Mutating a nanobody against a VapB-type antitoxin

A tryptophan on a helix is the landmark of this site on the VapB-type antitoxin from Vulcanisaeta. Around it lie aliphatic side chains, a proline, and a mixture of acidic and basic residues. The binder is a nanobody that meets this surface with its three CDR loops and part of its framework.

Target sequence: MSIDIPEEIRRIVEEITINKLSDIKGKTETLSFVDSVIEELRKRGINLNDDLEAMVRPYIVDILWTLRKRGTVSMDDDLLHFSVTKQGS

Starting nanobody: QVQLQESGGGLVQAGGSLRLSCAASGSLRGLLYMGWYRQAPGKEREFVAAITSFGSTKYRDSVKGRFTISRDNAKNTVYLQMNSLKPEDTAVYYCAALIFRRGAYYLYWGQGTQVTVSS

Predicted structure:
């Protein structure tokens, strides 16, 4: 699953995800956040065909869950919402 | 489209262990995560544990350290190893999968498997 995302795209997705997290000011819907990252990728001219999008959307979620493990993101037990914490790693 | 089948539930004494399995049939293209929820009589369904398609995990605080979620990609199966079981873990356990496909998110559920922990 992860082997089909080009390295350049992975870096851009990570950059956009981190940048958008810095603007988060409260409880945020996880899937709406994923949508916003996808929209930013498209604005930058990244061609997200169906196959690539099917891998990138899960990748964004995995980034959020990784950051939660490190303490940068706090997630509700319903998996539908998260917030950004000031303390990480 | 996607069908989820749980197995491995049963009756166990407090302190015991069970391993739940959830086998998925159909395509998991676009899978965000698979995981487990549980529902005790008269209570709301609650999150237990989940694993993303890339392997990151999340656990409900009350099960962290006792339950372990894992995935066998070759079999499209997720497992929940439940150790140090307590009577409060008694519930029907449901497998769930969140998949993005054709511009929309779909949440699929299994039929549930009963876990009963006696004191």
């Amino acid at each position: 699953m992860s082997i089909d995302i080009p390295e350049e795209i992975r870096r851009i997705v990570e950059e956009i995800t981190i940048n958008k997290l810095s603007d988060i000011k409260g409880k945020t819907e996880t899937l709406s956040f994923v949508d916003s990252v996808i929209e930013e990728l498209r604005k930058r001219g990244i061609n997200l065909n169906d196959d690539l999008e099917a891998m990138v959307r899960p990748y964004i979620v995995d980034i959020l869950w990784t950051l939660r493990k490190r303490g940068t993101v706090s997630m509700d037990d319903d998996l539908l919402h998260f917030s950004v914490t000031k303390q990480g790693s | 489209q996607v069908q989820l089948q749980e197995s491995g539930g049963g009756l166990v004494q407090a302190g015991g262990s069970l391993r739940l399995s959830c086998a998925a049939s159909g395509s998991l293209r676009g899978l965000l995560y698979m995981g487990w929820y549980r529902q005790a009589p008269g209570k709301e369904r609650e999150f237990v544990a989940a694993i993303t398609s890339f392997g990151s995990t999340k656990y409900r605080d009350s099960v962290k350290g006792r339950f372990t979620i894992s995935r066998d990609n070759a079999k499209n199966t997720v497992y929940l190893q439940m150790n140090s079981l307590k009577p409060e873990d008694t519930a029907v356990y449901y497998c769930a999968a969140l998949i993005f496909r054709r511009g929309a998110y779909y949440l699929y559920w299994g039929q549930g498997t009963q876990v009963t922990v006696s004191s």

All structures and outcomes here are computed predictions, and none has been confirmed by experiment. Residues are numbered sequentially along each chain, not by an antibody scheme. Each mutant is made from, and compared with, the current lead, which at first is the starting nanobody.

The first mutant is S56Q, in CDR2. The serine hydrogen-bonds to target D62 and T66, and its backbone also bonds to D62. The mutation is predicted to be neutral and is not kept. Glutamine retains the bond to T66 and lies against target D62, W65 and T66, so added packing may offset the lost bonds to D62.

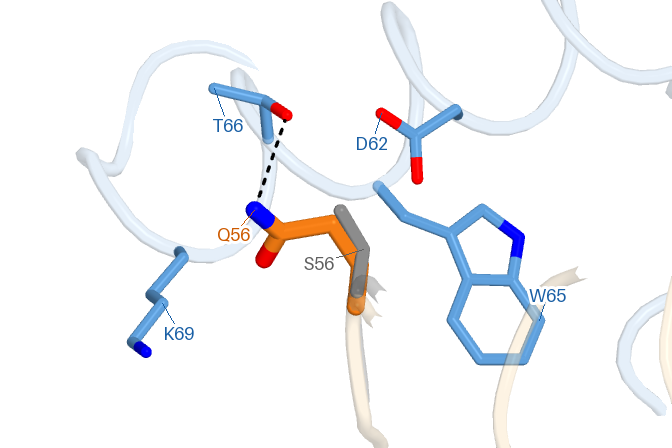
S56Q beside target D62, W65, T66 and K69, with the old side chain in gray, the new one in orange and target residues in blue. Throughout, dashed lines are the polar contacts of just the one model drawn; some don't hold up in repeat predictions, and the text doesn't count them.

F54T changes a CDR2 phenylalanine that rests against target S2, P58, Y59 and D62. Predicted affinity is lower. Threonine reaches only D62, to which it hydrogen-bonds, while binder R29 loses contact with target D50 and A54. The new polar bond apparently cannot replace the ring's broad packing.

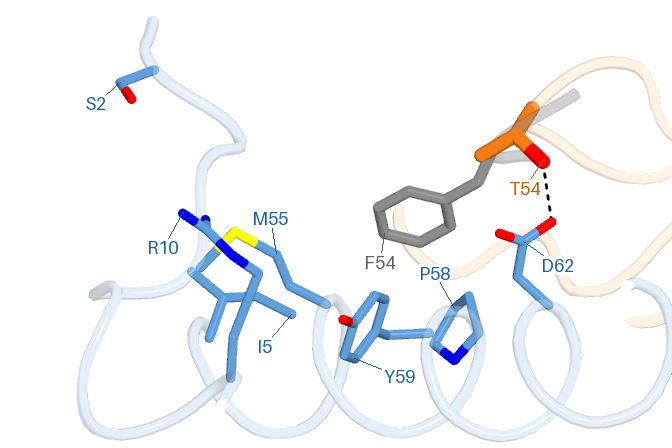
F54T among target residues including S2, P58, Y59 and D62.

T52Y alters a CDR2 threonine that hydrogen-bonds to target D62 and sits against both D62 and W65. The mutation is predicted to be strongly deleterious. No reliable bound arrangement emerges, so there are no new contacts to inspect. Tyrosine is probably too large for a position so close to the helix.

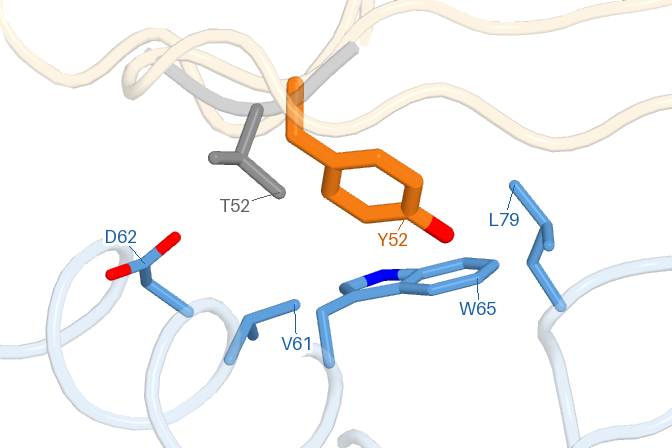
T52Y with target V61, D62, W65 and L79.

F54V puts valine in place of the ring that covers target S2, P58, Y59 and D62. The modelled interaction gets weaker. Valine touches only D62, and binder T52 loses its bond and packing to that aspartate. Since polar threonine and nonpolar valine both fall short, the missing property seems to be the ring's reach and flat shape.

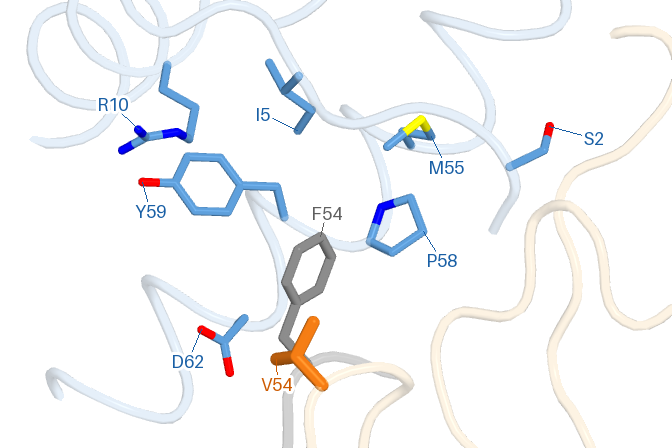
F54V near target S2, M55, P58, Y59 and D62.

The mutant R29S/T52S/A104G changes all three loops. In CDR1, R29 forms a salt bridge with target D51, bonds to the backbone of D50 and leans on A54. Binder T52 engages target D62 and W65, while A104 in CDR3 has no persistent contact. The combination comes out behind in the prediction. S29 only grazes A54, and S52 keeps its bond to D62 and its contact with W65. Binder S56 loses hydrogen bonds, although binder R102 gains a salt bridge to target D50. No one mutation can be blamed.

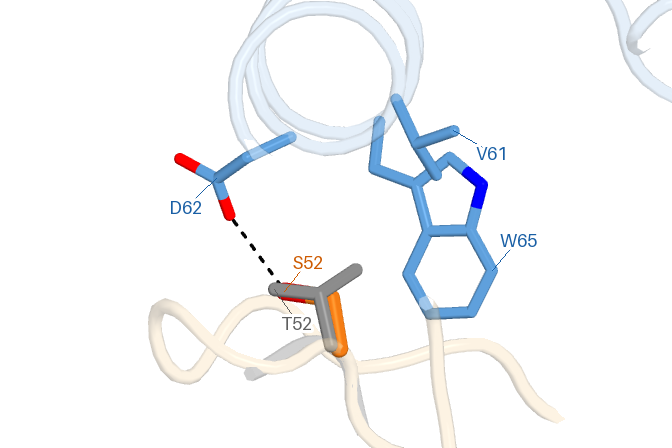
The T52S mutation with target V61, D62 and W65.

Y33F removes the hydroxyl from a CDR1 tyrosine lying against target W65 and L79. It is predicted to be beneficial, and this mutant becomes the current lead. Phenylalanine has the same partners, so the contacts do not explain the gain. Plausibly, the hydroxyl was giving up water beside these nonpolar groups without gaining a hydrogen bond to the target.

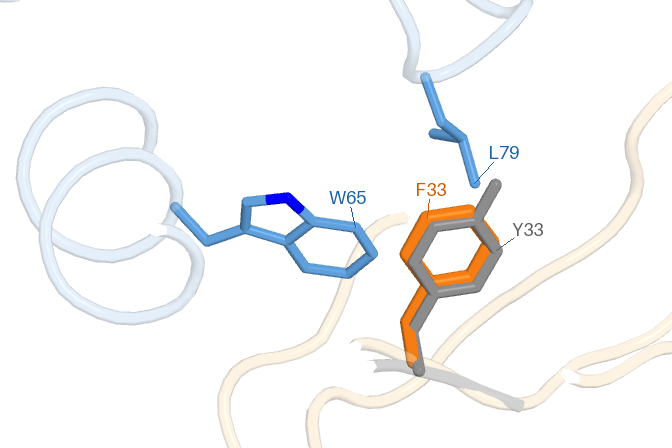
Y33F next to target W65 and L79.

In F54W/F100E/Y105W, three aromatic residues change. In the current lead F54 touches target M1, I3, P58, Y59 and D62. In CDR3, F100 lies on target E53 and R57, and Y105 meets target L31 while hydrogen-bonding to D35 and R57. Predicted affinity is much lower, and the nanobody cannot be placed with confidence. Tryptophans may crowd their sites, and E100 may repel target E53, but these possibilities cannot be separated.

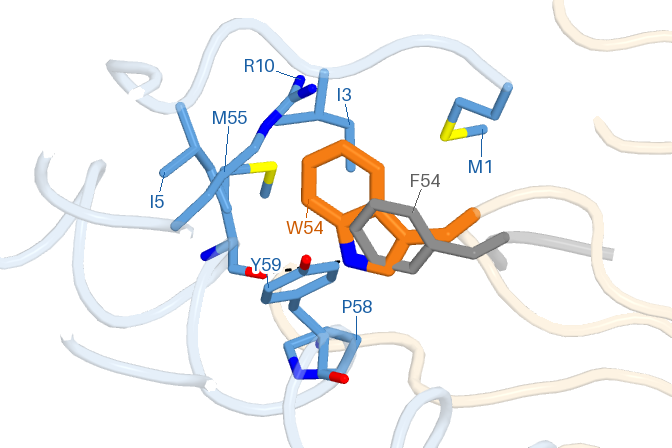
The F54W mutation with target M1, I3, M55, P58 and Y59.

G55Q adds a side chain to a CDR2 glycine that only brushes target D62. The modelled interaction is essentially unchanged, and the lead keeps its glycine. Glutamine makes the same marginal contact and probably points toward solvent.

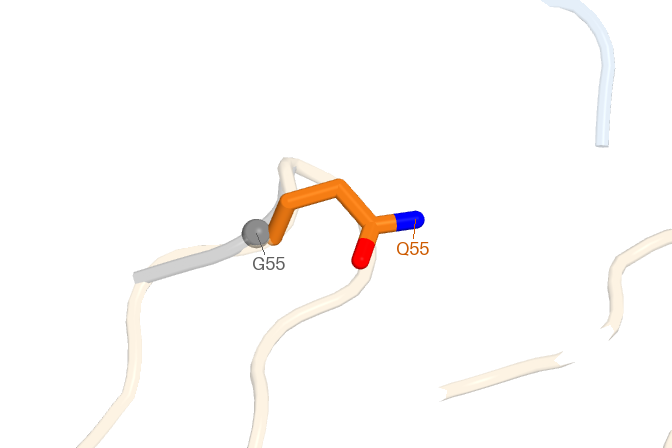
G55Q, with no target residue near enough to be drawn.

S56Y replaces the serine that bonds to target D62 and T66 and, in this lead, also touches W65. The mutation is expected to hurt. Tyrosine keeps the T66 bond and spreads over target D62, W65, T66 and K69, but the bonds to D62 disappear. Binder F33 also parts from W65, and binder R29 from target D50 and A54. Glutamine gave up the same bonds without predicted cost, so the likelier problem is a rigid ring displacing the nanobody.

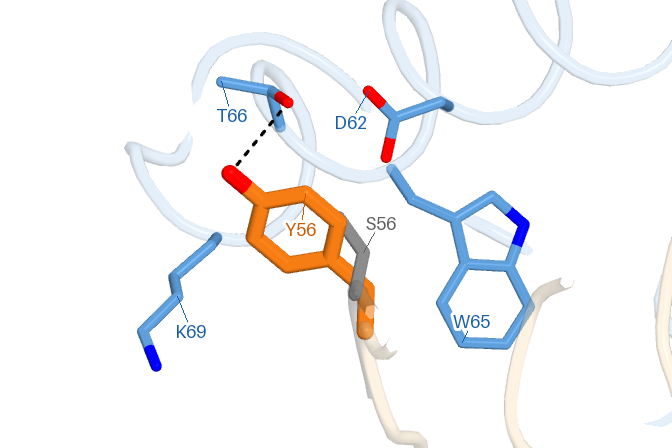
S56Y alongside target D62, W65, T66 and K69.

G30A/L32F/F33I lies wholly in CDR1. G30 skims target A54 and P58, L32 contacts target P58 and V61, and F33 rests on target W65 and L79. The mutant comes out far behind in the prediction. A30 hardly reaches A54, F32 shifts to target R57 and P58, and I33 makes only glancing contact with V61 and W65. Binder R29 again loses target D50 and A54. Poorer packing around the tryptophan may contribute, though any of the three mutations could be responsible.

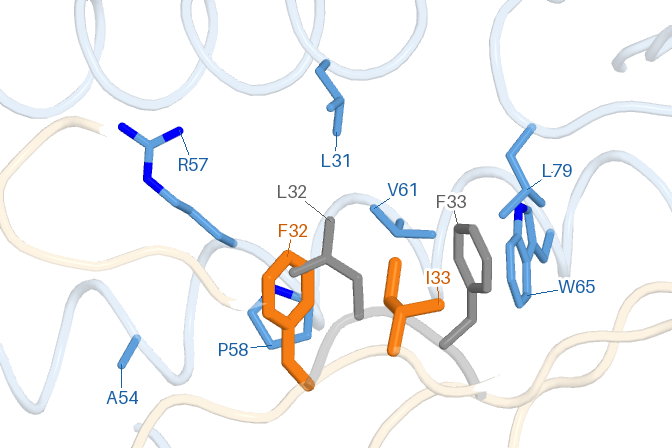
L32F and F33I with target R57, P58, V61, W65 and L79.

G30N changes only the glycine that sits lightly against target A54 and P58. The modelled interaction gets much weaker. Asparagine now presses on A54, and binder R29 no longer does. This small exchange hardly accounts for so large an effect, which suggests that the loop needs glycine's small size or its unusual backbone angles.

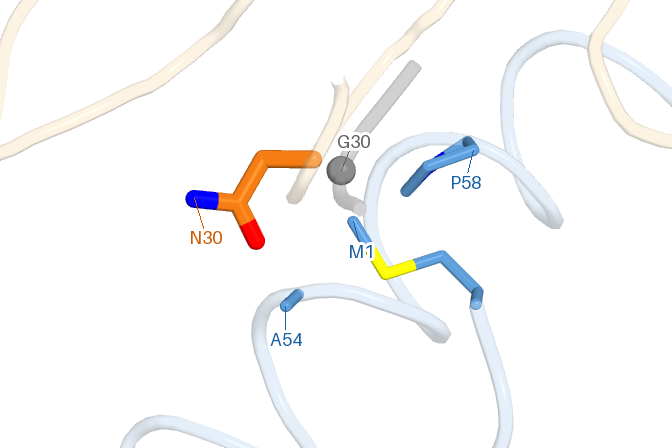
G30N near target M1, A54 and P58.

L31P/Y59F/Y105L alters binder L31 in CDR1, which grazes target P58, and binder Y59 in CDR2, which has no lasting contact. It also replaces Y105, the partner of target L31, D35 and R57. The set is predicted to be strongly deleterious. L105 still touches target L31 but cannot hydrogen-bond to D35 or R57, while P31 and F59 remain peripheral. The missing bonds are a plausible cause, although proline could also distort CDR1, where R29 loses its bond to target D50.

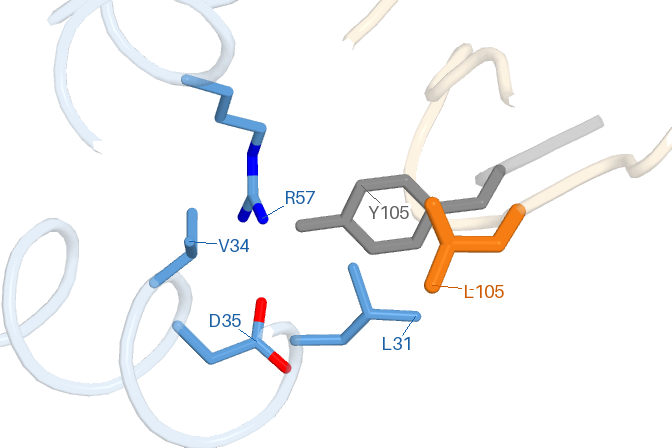
The Y105L mutation with target L31, V34, D35 and R57.

R29S/F54S/Y105F shortens the arginine that engages target D50, D51 and A54, removes the ring over target P58 and Y59, and takes the hydroxyl from the tyrosine bonded to target D35 and R57. Predicted affinity is far lower. The prediction yields no trustworthy complex, perhaps because all three loops lose contacts at once.

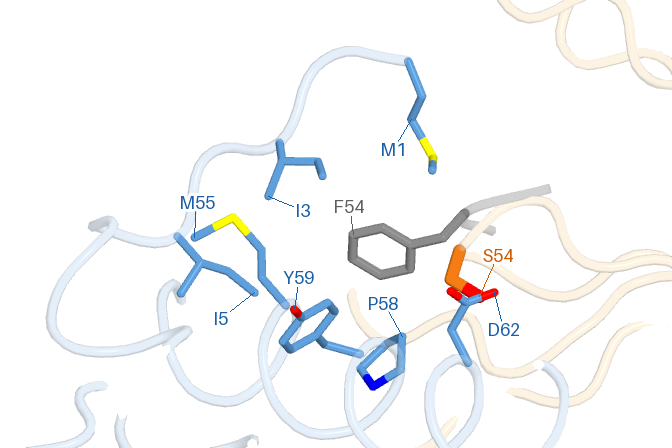
F54S, with the mutant laid onto the earlier design's pose, near target I3, P58, Y59 and D62.

R29N changes only the arginine, with its salt bridge to target D51, its bond to the D50 backbone and its packing on A54. The mutation is predicted to be neutral, and the lead retains R29. Asparagine merely brushes target M1 and A54. The arginine's contacts therefore seem to add little net benefit, as is common for salt bridges exposed to water.

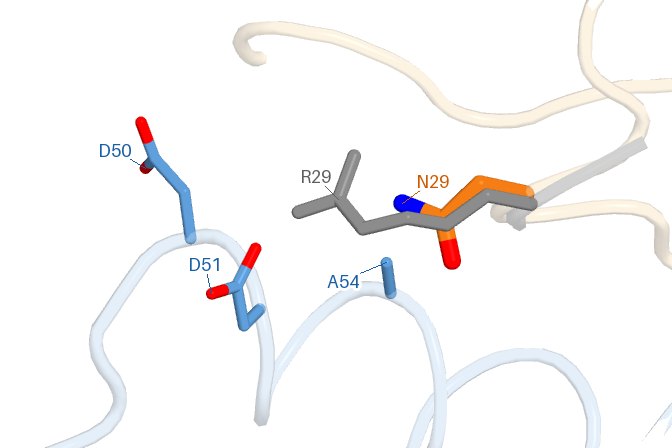
R29N beside target D50, D51 and A54.

F100Y/R101E/A104G is confined to CDR3. F100 lies against target E53 and R57, whereas R101 and A104 have no stable target partners. The mutant comes out ahead in the prediction and becomes the current lead, adding all three mutations to Y33F. Y100 preserves the packing and gains a hydrogen bond to E53. A hydroxyl suits this charged patch, but the altered charge at 101 or flexibility at 104 could also contribute.

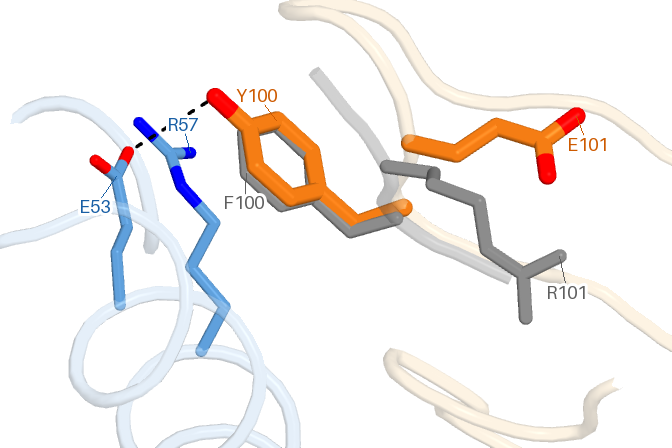
F100Y and R101E with target E53 and R57.

G30R places arginine at the CDR1 glycine next to target A54 and P58. It is expected to hurt severely. R30 contacts A54, but binder R29 loses its bond to target D50. Binder Y100 stops packing against target E53, though it gains a bond to R57. As with asparagine, the likely difficulty is fitting a side chain into this part of the loop.

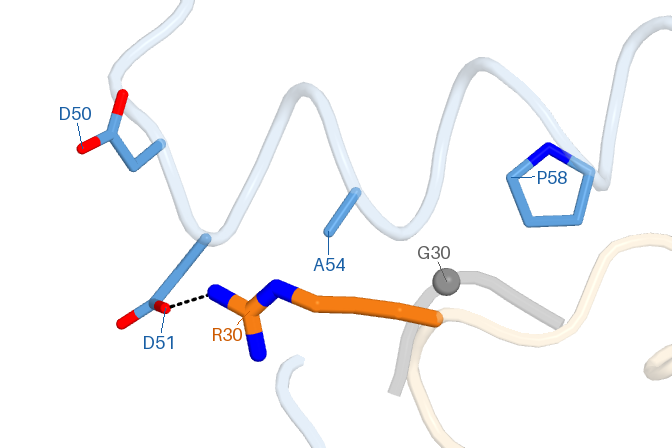
G30R with target D50, D51, A54 and P58.

L107D puts an acidic residue in place of a CDR3 leucine that makes no consistent target contact. Predicted affinity is higher, and the mutation joins the current lead. D107 also stays off the target, but binder R102 gains a salt bridge to target D50. The effect appears indirect, perhaps through a change in how CDR3 sits.

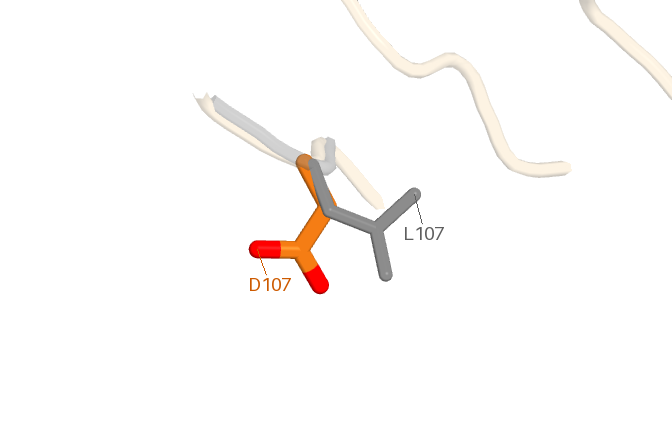
L107D, with no target residue within drawing distance.

F54Y adds a hydroxyl to the ring that now touches target I3, P58, Y59 and D62. Predicted affinity is about the same, so F54 stays. Tyrosine keeps P58, Y59 and D62, loses I3, and bonds to the backbone of target M55. Together with the threonine and valine mutants, this suggests that the six-membered ring supplies the useful contact.

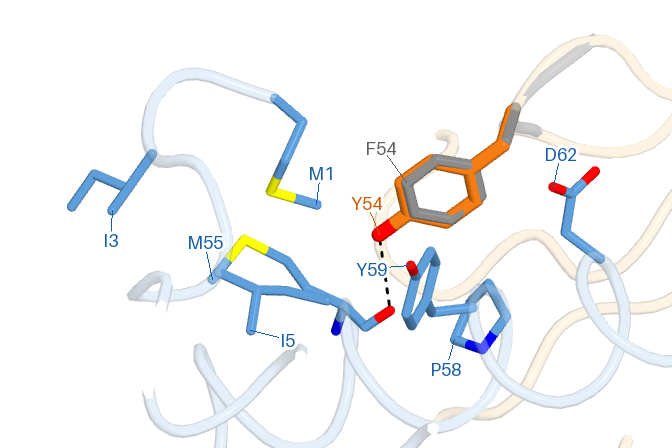
F54Y among target I3, M55, P58, Y59 and D62.

R29S/L31M/K58Y changes the arginine facing target D50, D51 and A54, the leucine that skims target P58, and a CDR2 lysine. That lysine runs along target W65, R68, M75 and L79 and forms a salt bridge with D77. The modelled interaction gets weaker. S29 and M31 scarcely reach the target, while Y58 keeps the packing but trades the salt bridge for a bond to the M75 backbone. Binder R60 picks up D77, yet binder F47 leaves it, and binder T57 loses its bond to R68. Since R29N is tolerated, losing the lysine is a reasonable but unproven explanation.

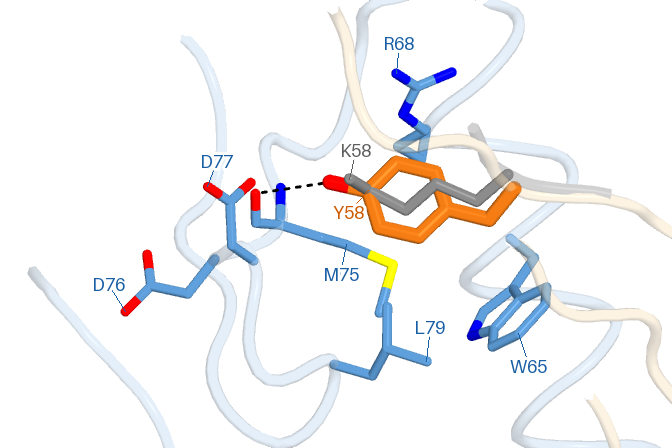
The K58Y mutation with target W65, R68, M75, D77 and L79.

The best design overall carries Y33F/F100Y/R101E/A104G/L107D. It comes out far ahead of the starting nanobody in the prediction, and its interface is modelled with confidence.

Final nanobody: QVQLQESGGGLVQAGGSLRLSCAASGSLRGLLFMGWYRQAPGKEREFVAAITSFGSTKYRDSVKGRFTISRDNAKNTVYLQMNSLKPEDTAVYYCAALIYERGGYYDYWGQGTQVTVSS

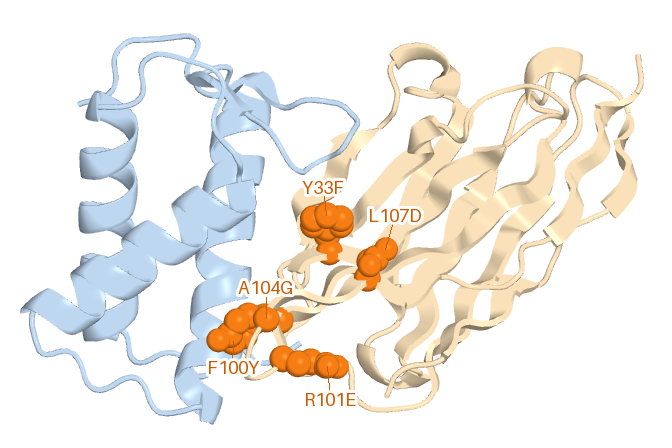
The whole final complex, with the target in pale blue, the binder in pale orange and the side chains that differ from the start as orange spheres.

The predictions favor a binder that fits closely around target W65 and D62. Binder position 33 does better with phenylalanine than tyrosine against target W65 and L79, and position 54 calls for phenylalanine or tyrosine over target P58 and Y59. Near D62, modestly sized hydrogen-bonding residues are preferred: threonine at binder position 52, and serine or glutamine at 56. Binder position 30 should remain glycine, whereas 29 tolerates asparagine and 55 tolerates glutamine.

On the less direct evidence of combined mutations, the predictions also favor binder L32 against target V61, binder K58 reaching target D77, and tyrosines at binder positions 100 and 105 to bond with target E53, D35 and R57. Away from the interface, aspartate is preferred to leucine at binder position 107. The binder changes to avoid are bulky rings at 52 or 56, short side chains at 54, and a side chain at 30.